Residue-level edits of a nanobody directed at a DUF2750 domain-containing protein from Reinekea

The target was a DUF2750 domain-containing protein from Reinekea, and the sequence used may cover only one domain of it. The binder was a nanobody of 115 residues. Both chains are numbered sequentially from their first residue, not by an antibody scheme.

Target sequence: MSNPNPYQHLEQLDSQERYEYLVETALEQQEIWILSDNKGFVLLNSEDGDCLPIWPHKECAQQWVHGDWKACEPQSIDLNAWQTRWVPGLTEDQVVVAVFPNRQEEAIVVNPSDIDDDLSNAMSF

Starting nanobody: EVQLVESGGGLVQTGDSLRLSCAASGSTGTPFLMAWFRQAPGKQRELVARVTSSGSADYADFAKVRFTISRDTAKQTVYLQMSSLRPEDTAVYYCAVKLLLKPYWGQGTQVTVSS

Computed backbone of the complex, before any changes:
Amino acid sequence: MSNPNPYQHLEQLDSQERYEYLVETALEQQEIWILSDNKGFVLLNSEDGDCLPIWPHKECAQQWVHGDWKACEPQSIDLNAWQTRWVPGLTEDQVVVAVFPNRQEEAIVVNPSDIDDDLSNAMSF
Amino acid sequence: EVQLVESGGGLVQTGDSLRLSCAASGSTGTPFLMAWFRQAPGKQRELVARVTSSGSADYADFAKVRFTISRDTAKQTVYLQMSSLRPEDTAVYYCAVKLLLKPYWGQGTQVTVSS
Repeated sequence: MSNPNPYQHLEQLDSQERYEYLVETALEQQEIWILSDNKGFVLLNSEDGDCLPIWPHKECAQQWVHGDWKACEPQSIDLNAWQTRWVPGLTEDQVVVAVFPNRQEEAIVVNPSDIDDDLSNAMSF
Repeated sequence: EVQLVESGGGLVQTGDSLRLSCAASGSTGTPFLMAWFRQAPGKQRELVARVTSSGSADYADFAKVRFTISRDTAKQTVYLQMSSLRPEDTAVYYCAVKLLLKPYWGQGTQVTVSS
């Protein structure tokens, strides 16, 4: 039986493992994924502030294109653009990042600079 | 838990070549980063070379010309091809991998280069 989502097995990872996977994958493929619509990129609003969800693969983000997000589509962000434009902009706007949320909407939530630090340090032992 | 087994060390003469191997077992995923370090007597452990799962490699300055790192994804094995060996390359060589940002280390293999 074929598996239409080649990354379905990643649902078995806990939130910390999904965070670590995203950092490694972003470095390998030089990109991360968000959702956007005709008004711009999608944020989750909470009483603690705005939160940008990010995913390691297009197919992972695609799983969220339903319901209220039916009009959205996955959008890739080049890793250089992420580090040089998005991180500073998100930091200035006080937007936090939800890394690779699962179906229960669980995710590690961090400041954009924390991801940038981990990307920079991932190649060290 | 991930286990690393180094092999290929030994006693060689100046100018010889040697190939080190390190196999990772017990892993449920492909290591993001595989590397070789070395530690000579009385010195701190230092990076020799590292390679990502996509094949991108980085080398220490002393290794850039004489050493080549490579990996076999199917075998989860990393190699260090060393050529033009010199007495100052004498050290214990350690395999290291990083999987889900966690480091794992082998026990090391001795390389001794005689004059």

Structures were modelled, and the direction of each binding change was likewise computed; neither was confirmed by measurement. Each mutant was compared with the incumbent, the best design at that point, and replaced it only if it ranked better.

In the starting model, the nanobody sat against one helix of the target (E17 to E28) and the target's C-terminal end (N121 to F125). In CDR1, binder F32 lay against target E24, L27, E28, A122 and M123, while L33 touched M123 and F125. Target F125 was further enclosed by binder A35, F37, A96, K98 and W105. In CDR2, binder R50 hydrogen-bonded to the backbone of target M123 and rested on its side chain, T52 also touched M123, and S53 hydrogen-bonded to E28. In CDR3, the K98 side chain hydrogen-bonded to the backbone of target A122 and S124. Binder L100 contacted E17, E20 and Y21, L101 contacted E20, V23, E24 and A122, and the backbones of both leucines hydrogen-bonded to E24.

The first mutant carried F32Y, in CDR1, and ranked worse than the starting design, which remained the incumbent. F32 had been in contact with target E24, L27, E28, A122 and M123; Y32 could not be placed with confidence, so its new contacts are unknown. The added hydroxyl may have suited these largely nonpolar surroundings poorly.

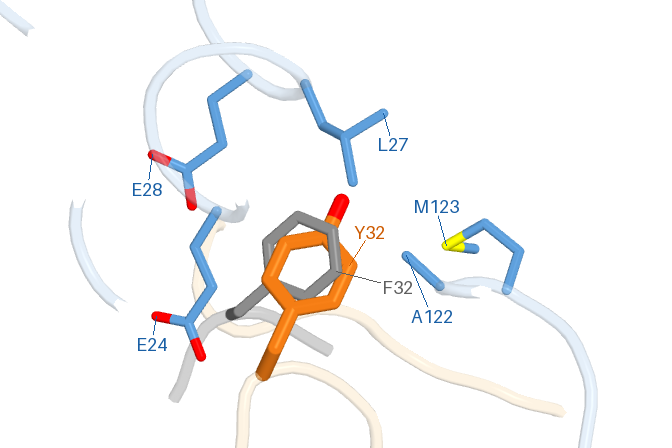
Close-up of F32Y, with the old side chain in gray, the new one in orange and target residues E24, L27, E28, A122 and M123 in blue. Dashes in these pictures mark polar contacts in a single prediction; the discussion ignores those that don't recur across predictions.

The next mutant combined G29L in CDR1 with L99M in CDR3. It was predicted to boost binding by a large margin, and both edits were carried forward. Binder G29 had made no lasting contact, whereas L29 grazed target H9 and L13. Residue 99 brushed E24 before and after. The new nonpolar side chain at 29 may have helped, but the two edits were not separated, so neither can be credited.

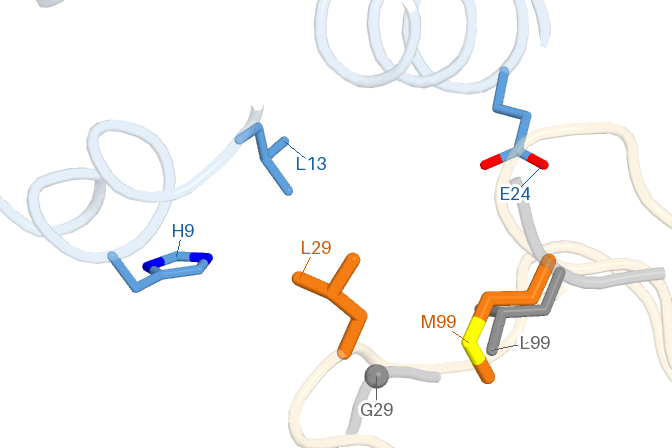
Close-up of G29L/L99M, with target residues H9, L13 and E24.

L33F, in CDR1, was predicted to be strongly deleterious, and the incumbent stood. L33 had rested against target M123 and F125, but the position of F33 was uncertain. The larger aromatic ring was possibly too bulky for the space leucine had filled.

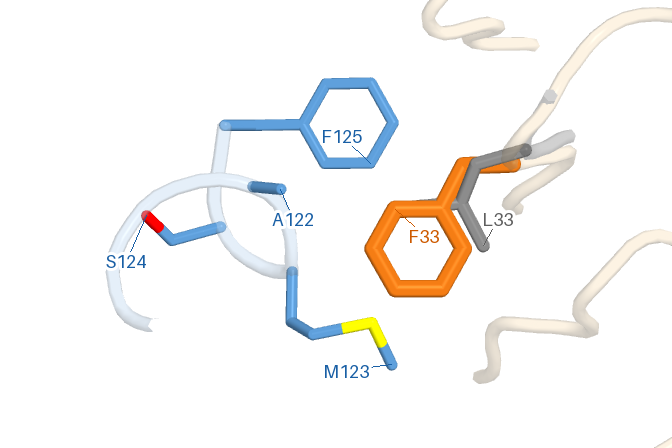
Close-up of L33F, with target residues A122, M123, S124 and F125.

A35I, also in CDR1, was inferior by the score and was not kept. The residue touched target F125 both before and after, and binder P103 gained a contact with F125. In exchange, binder L33 lost F125 and T52 lost M123. The greater size of isoleucine probably disturbed these neighbors.

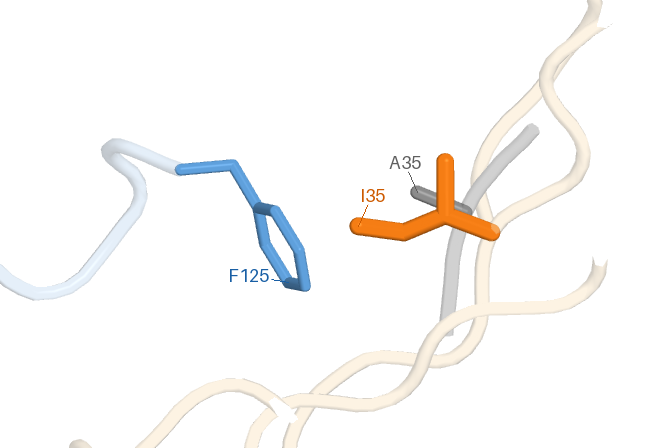
Close-up of A35I, with target residue F125.

L100F, in CDR3, ranked far worse, leaving the incumbent unchanged. L100 had contacted target E17, E20 and Y21; F100 kept the two glutamates, exchanged Y21 for L13, and retained the backbone hydrogen bond to E24. With that bond intact, the likelier problem was the fit of a bulkier aromatic side chain.

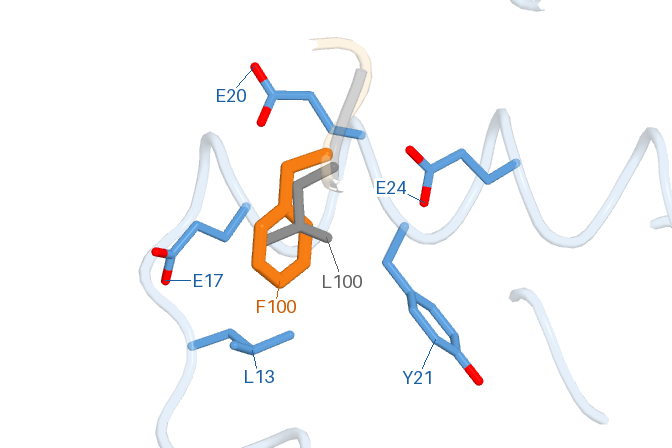
Close-up of L100F, with target residues L13, E17, E20, Y21 and E24.

S56I, in CDR2, was predicted to be neutral, and S56 was retained. Neither serine nor isoleucine had a lasting contact with the target, which fits the absence of any clear change.

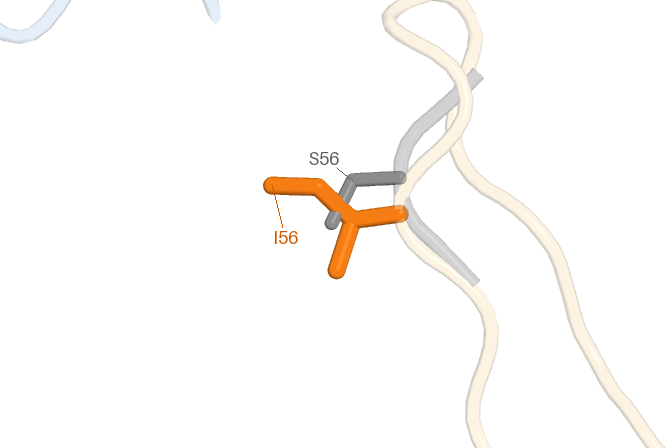
Close-up of S56I, where no target residue lies close enough to be drawn.

T52Y, in CDR2, was predicted to diminish binding greatly, and it was dropped. Both T52 and Y52 lay against target M123, but binder R50 lost its own packing against that methionine. The large ring may have crowded the arginine.

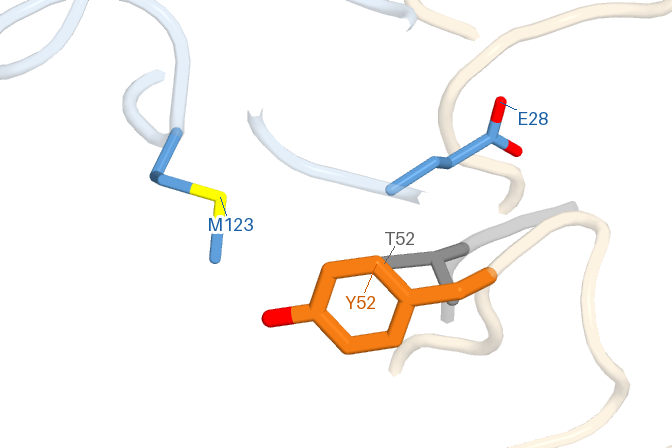
Close-up of T52Y, with target residues E28 and M123.

T52K, at the same CDR2 position, came out level with the incumbent and was not adopted. K52 kept the contact with target M123 and added one with E28. Opposite charges could favor that addition, but no net gain was predicted.

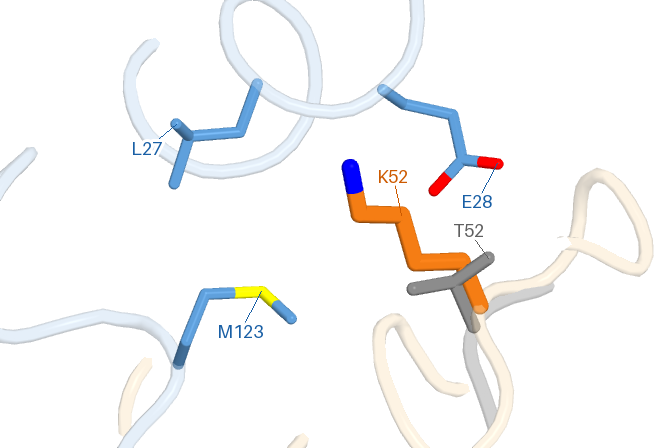
Close-up of T52K, with target residues L27, E28 and M123.

L33N returned to CDR1 and was far inferior by the score, so L33 stayed. The leucine's contacts with target M123 and F125 were replaced by an asparagine whose placement was uncertain. A smaller, polar side chain would be expected to fill a nonpolar contact less well.

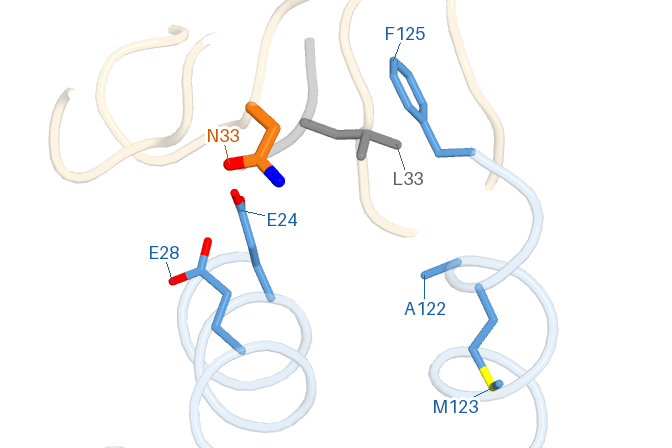
Close-up of L33N, with target residues E24, E28, A122, M123 and F125.

S53A, in CDR2, ranked better, and A53 entered the incumbent. S53 had hydrogen-bonded to target E28; A53 made only slight contact with it. The contacts alone do not explain a gain that came with a lost hydrogen bond. One possibility is that the serine hydroxyl cost more to strip of water than its bond returned.

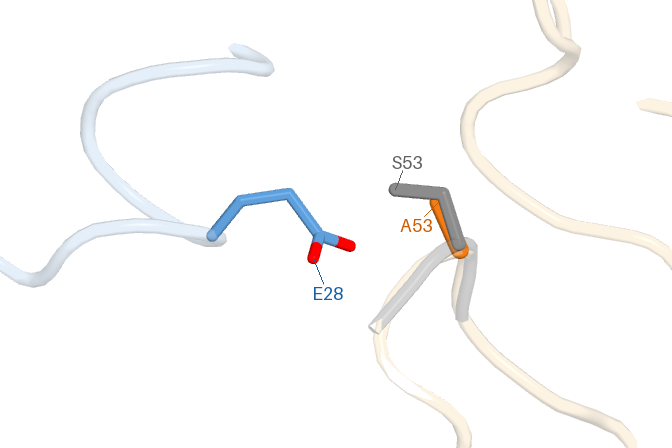
Close-up of S53A, with target residue E28.

V97T, in CDR3, was predicted to be deleterious and was not carried forward. Both side chains touched target F125 only lightly, so the contact list shows no difference. Threonine is close to valine in size but more polar, which may have been unfavorable beside an aromatic residue.

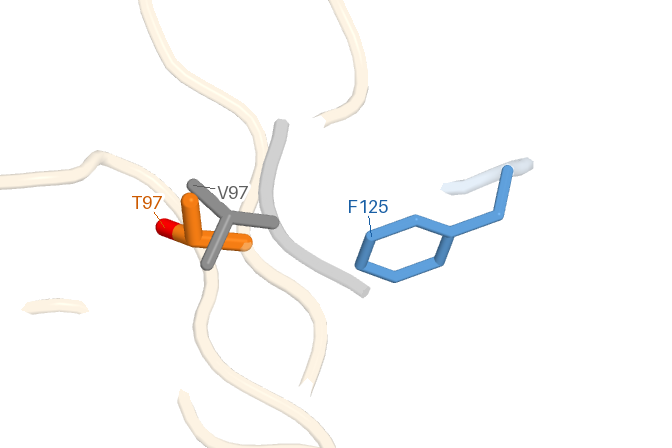
Close-up of V97T, with target residue F125.

P31I, in CDR1, was predicted to be beneficial, and I31 joined the incumbent. Neither proline nor isoleucine had a lasting contact with the target. The change appeared nearby, where binder L29 now rested firmly against target L13. Any benefit was therefore probably indirect, perhaps because replacing proline altered the freedom of the loop.

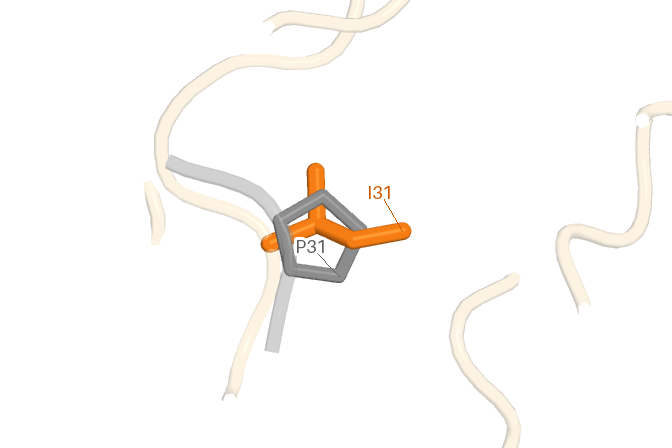
Close-up of P31I, where no target residue lies close enough to be drawn.

A96L, in CDR3, ranked far worse, and A96 was kept. The alanine had touched target F125; L96 held no lasting contact, and the whole binder shifted in the model. Contacts were also lost between binder L29 and target L13, between the A53 backbone and E28, and between the K98 side chain and the backbone of N121. The larger leucine was probably not accommodated in the original arrangement.

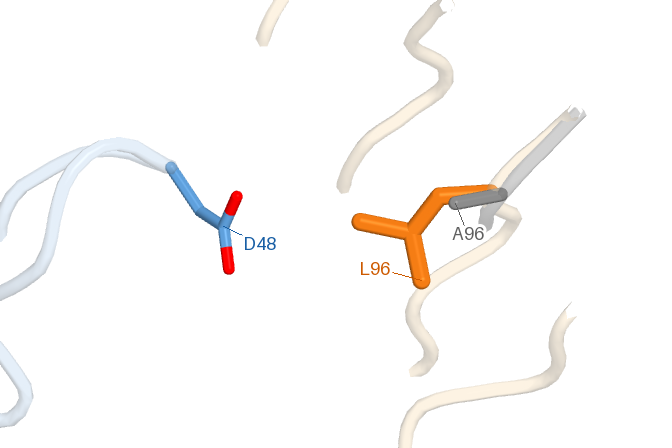
Close-up of A96L, with the old binder laid onto the new pose and target residue D48 drawn.

M99N, in CDR3, was predicted to make no real difference, and M99 remained. Both residues only skimmed target E24, so exchanging a nonpolar side chain for a polar one had little contact to alter.

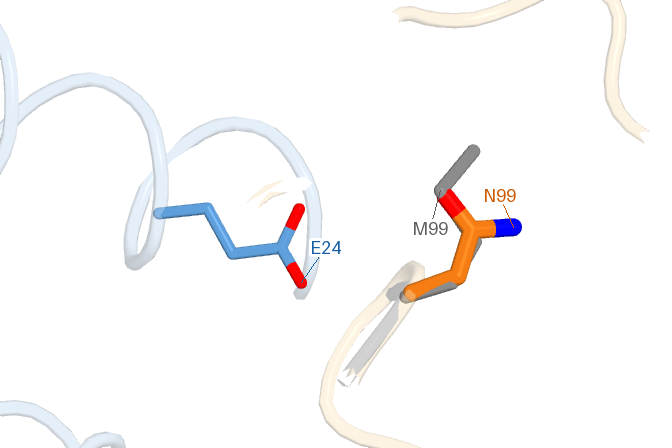
Close-up of M99N, with target residue E24.

F32Y was then tried again in CDR1, now on the improved incumbent, and was predicted to be strongly deleterious. F32 was retained. This time the tyrosine was placed with confidence: it kept target E24, L27, A122 and M123 but lost E28. The poor rank despite mostly preserved contacts again suggests that the extra hydroxyl was unwelcome here.

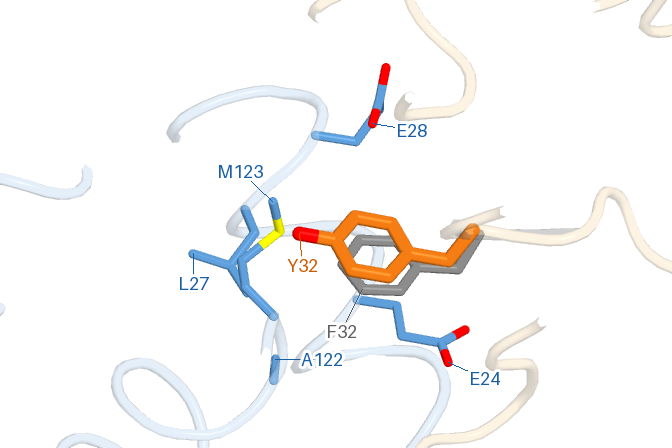
Close-up of F32Y on the later incumbent, with target residues E24, L27, E28, A122 and M123.

L101M, in CDR3, ranked worse and was not adopted. M101 kept target E20, V23 and E24, along with its backbone hydrogen bond to E24, but exchanged A122 for D118. Binder K98 gained a contact with S124, while binder K102 lost its salt bridge with E20. Loss of that charge pairing may have contributed.

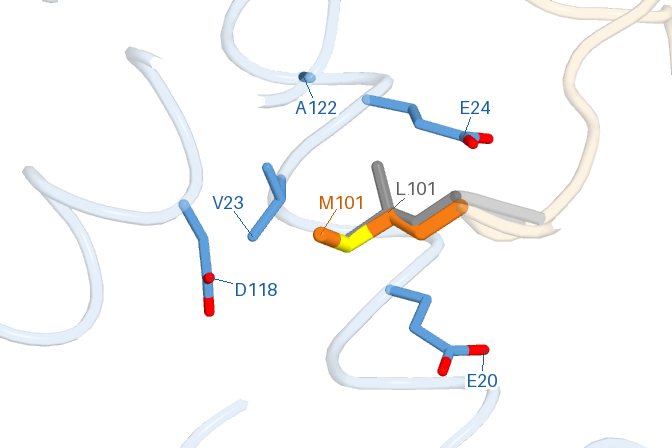
Close-up of L101M, with target residues E20, V23, E24, D118 and A122.

A35Y, in CDR1, was predicted to diminish binding by a wide margin, and the incumbent stood. Y35 kept target F125, and its side chain gained a hydrogen bond to the backbone of M123; binder P103 also gained F125. Against this, F32 lost E28, L33 lost F125 and T52 lost M123. As with isoleucine, the added bulk probably displaced neighboring residues.

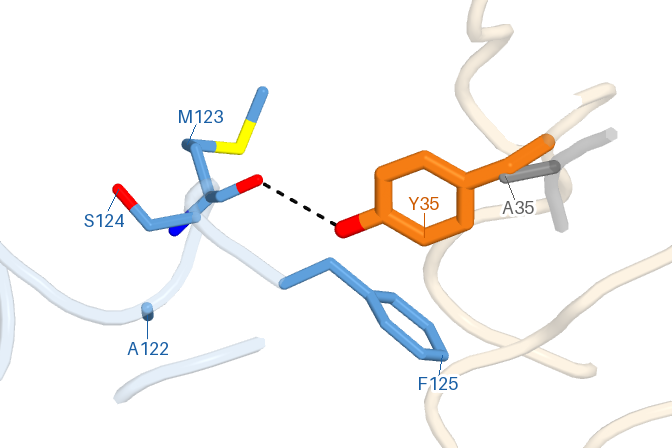
Close-up of A35Y, with target residues A122, M123, S124 and F125.

The last mutant joined L29A and A35V, both in CDR1, and ranked far worse, so neither edit was kept. A29 lost the contact with target L13. V35 still touched F125, and binder P103 gained that residue while L33 lost it. Less nonpolar surface at 29 and more bulk at 35 could each have hurt, but the pair was not separated.

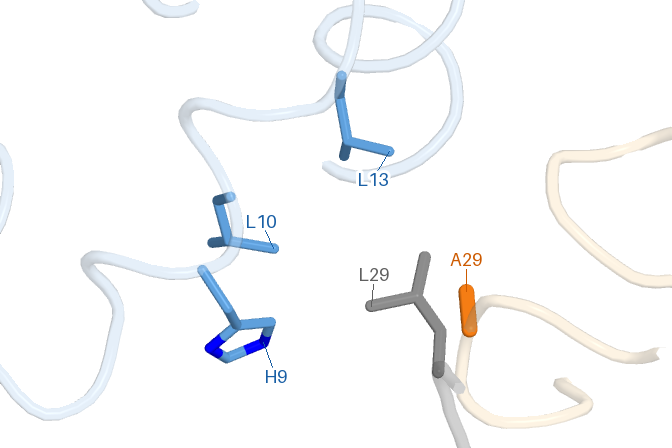
Close-up of L29A from the L29A/A35V mutant, with target residues H9, L10 and L13.

The overall best was therefore the design carrying G29L/L99M, S53A and P31I, which ranked far better than the starting nanobody, with a confidently predicted interface.

Final nanobody: EVQLVESGGGLVQTGDSLRLSCAASGSTLTIFLMAWFRQAPGKQRELVARVTASGSADYADFAKVRFTISRDTAKQTVYLQMSSLRPEDTAVYYCAVKMLLKPYWGQGTQVTVSS

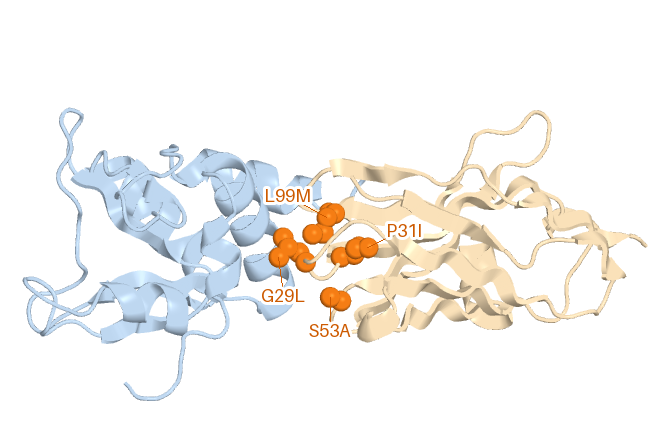
The whole final complex, with the target in pale blue, the binder in pale orange and the side chains that differ from the start as orange spheres.

The predictions favor a binder that presents closely fitted nonpolar side chains to the target's E17 to E28 helix and C-terminal end. F32 should stay phenylalanine, since tyrosine ranked worse in both backgrounds. L33 and L100 favor leucine: phenylalanine failed at both, as did asparagine at 33. L101 also favors leucine over methionine.

Around target F125, small residues are favored at 35 and 96. Isoleucine and tyrosine at 35 and leucine at 96 all ranked worse; valine at 35 was tested only alongside L29A. Valine is preferred to threonine at 97. A leucine at 29, facing target L13, looks useful, but both tests of that position included a second edit. Isoleucine is preferred to proline at 31, though without a direct contact to explain it.

In CDR2, position 52 tolerates threonine or lysine but not the bulky tyrosine, and alanine is preferred to serine at 53. Positions 56 and 99 appear permissive in the exchanges tried. Binder R50, K98 and K102 supply polar or charged contacts in the final model, including a salt bridge from K102 to target E20, but none was itself varied. The main things to avoid are extra bulk beside F125 and polar groups at nonpolar contacts. Nor should a hydrogen bond be pursued for its own sake: A35Y gained one and ranked far worse, while S53A lost one and ranked better.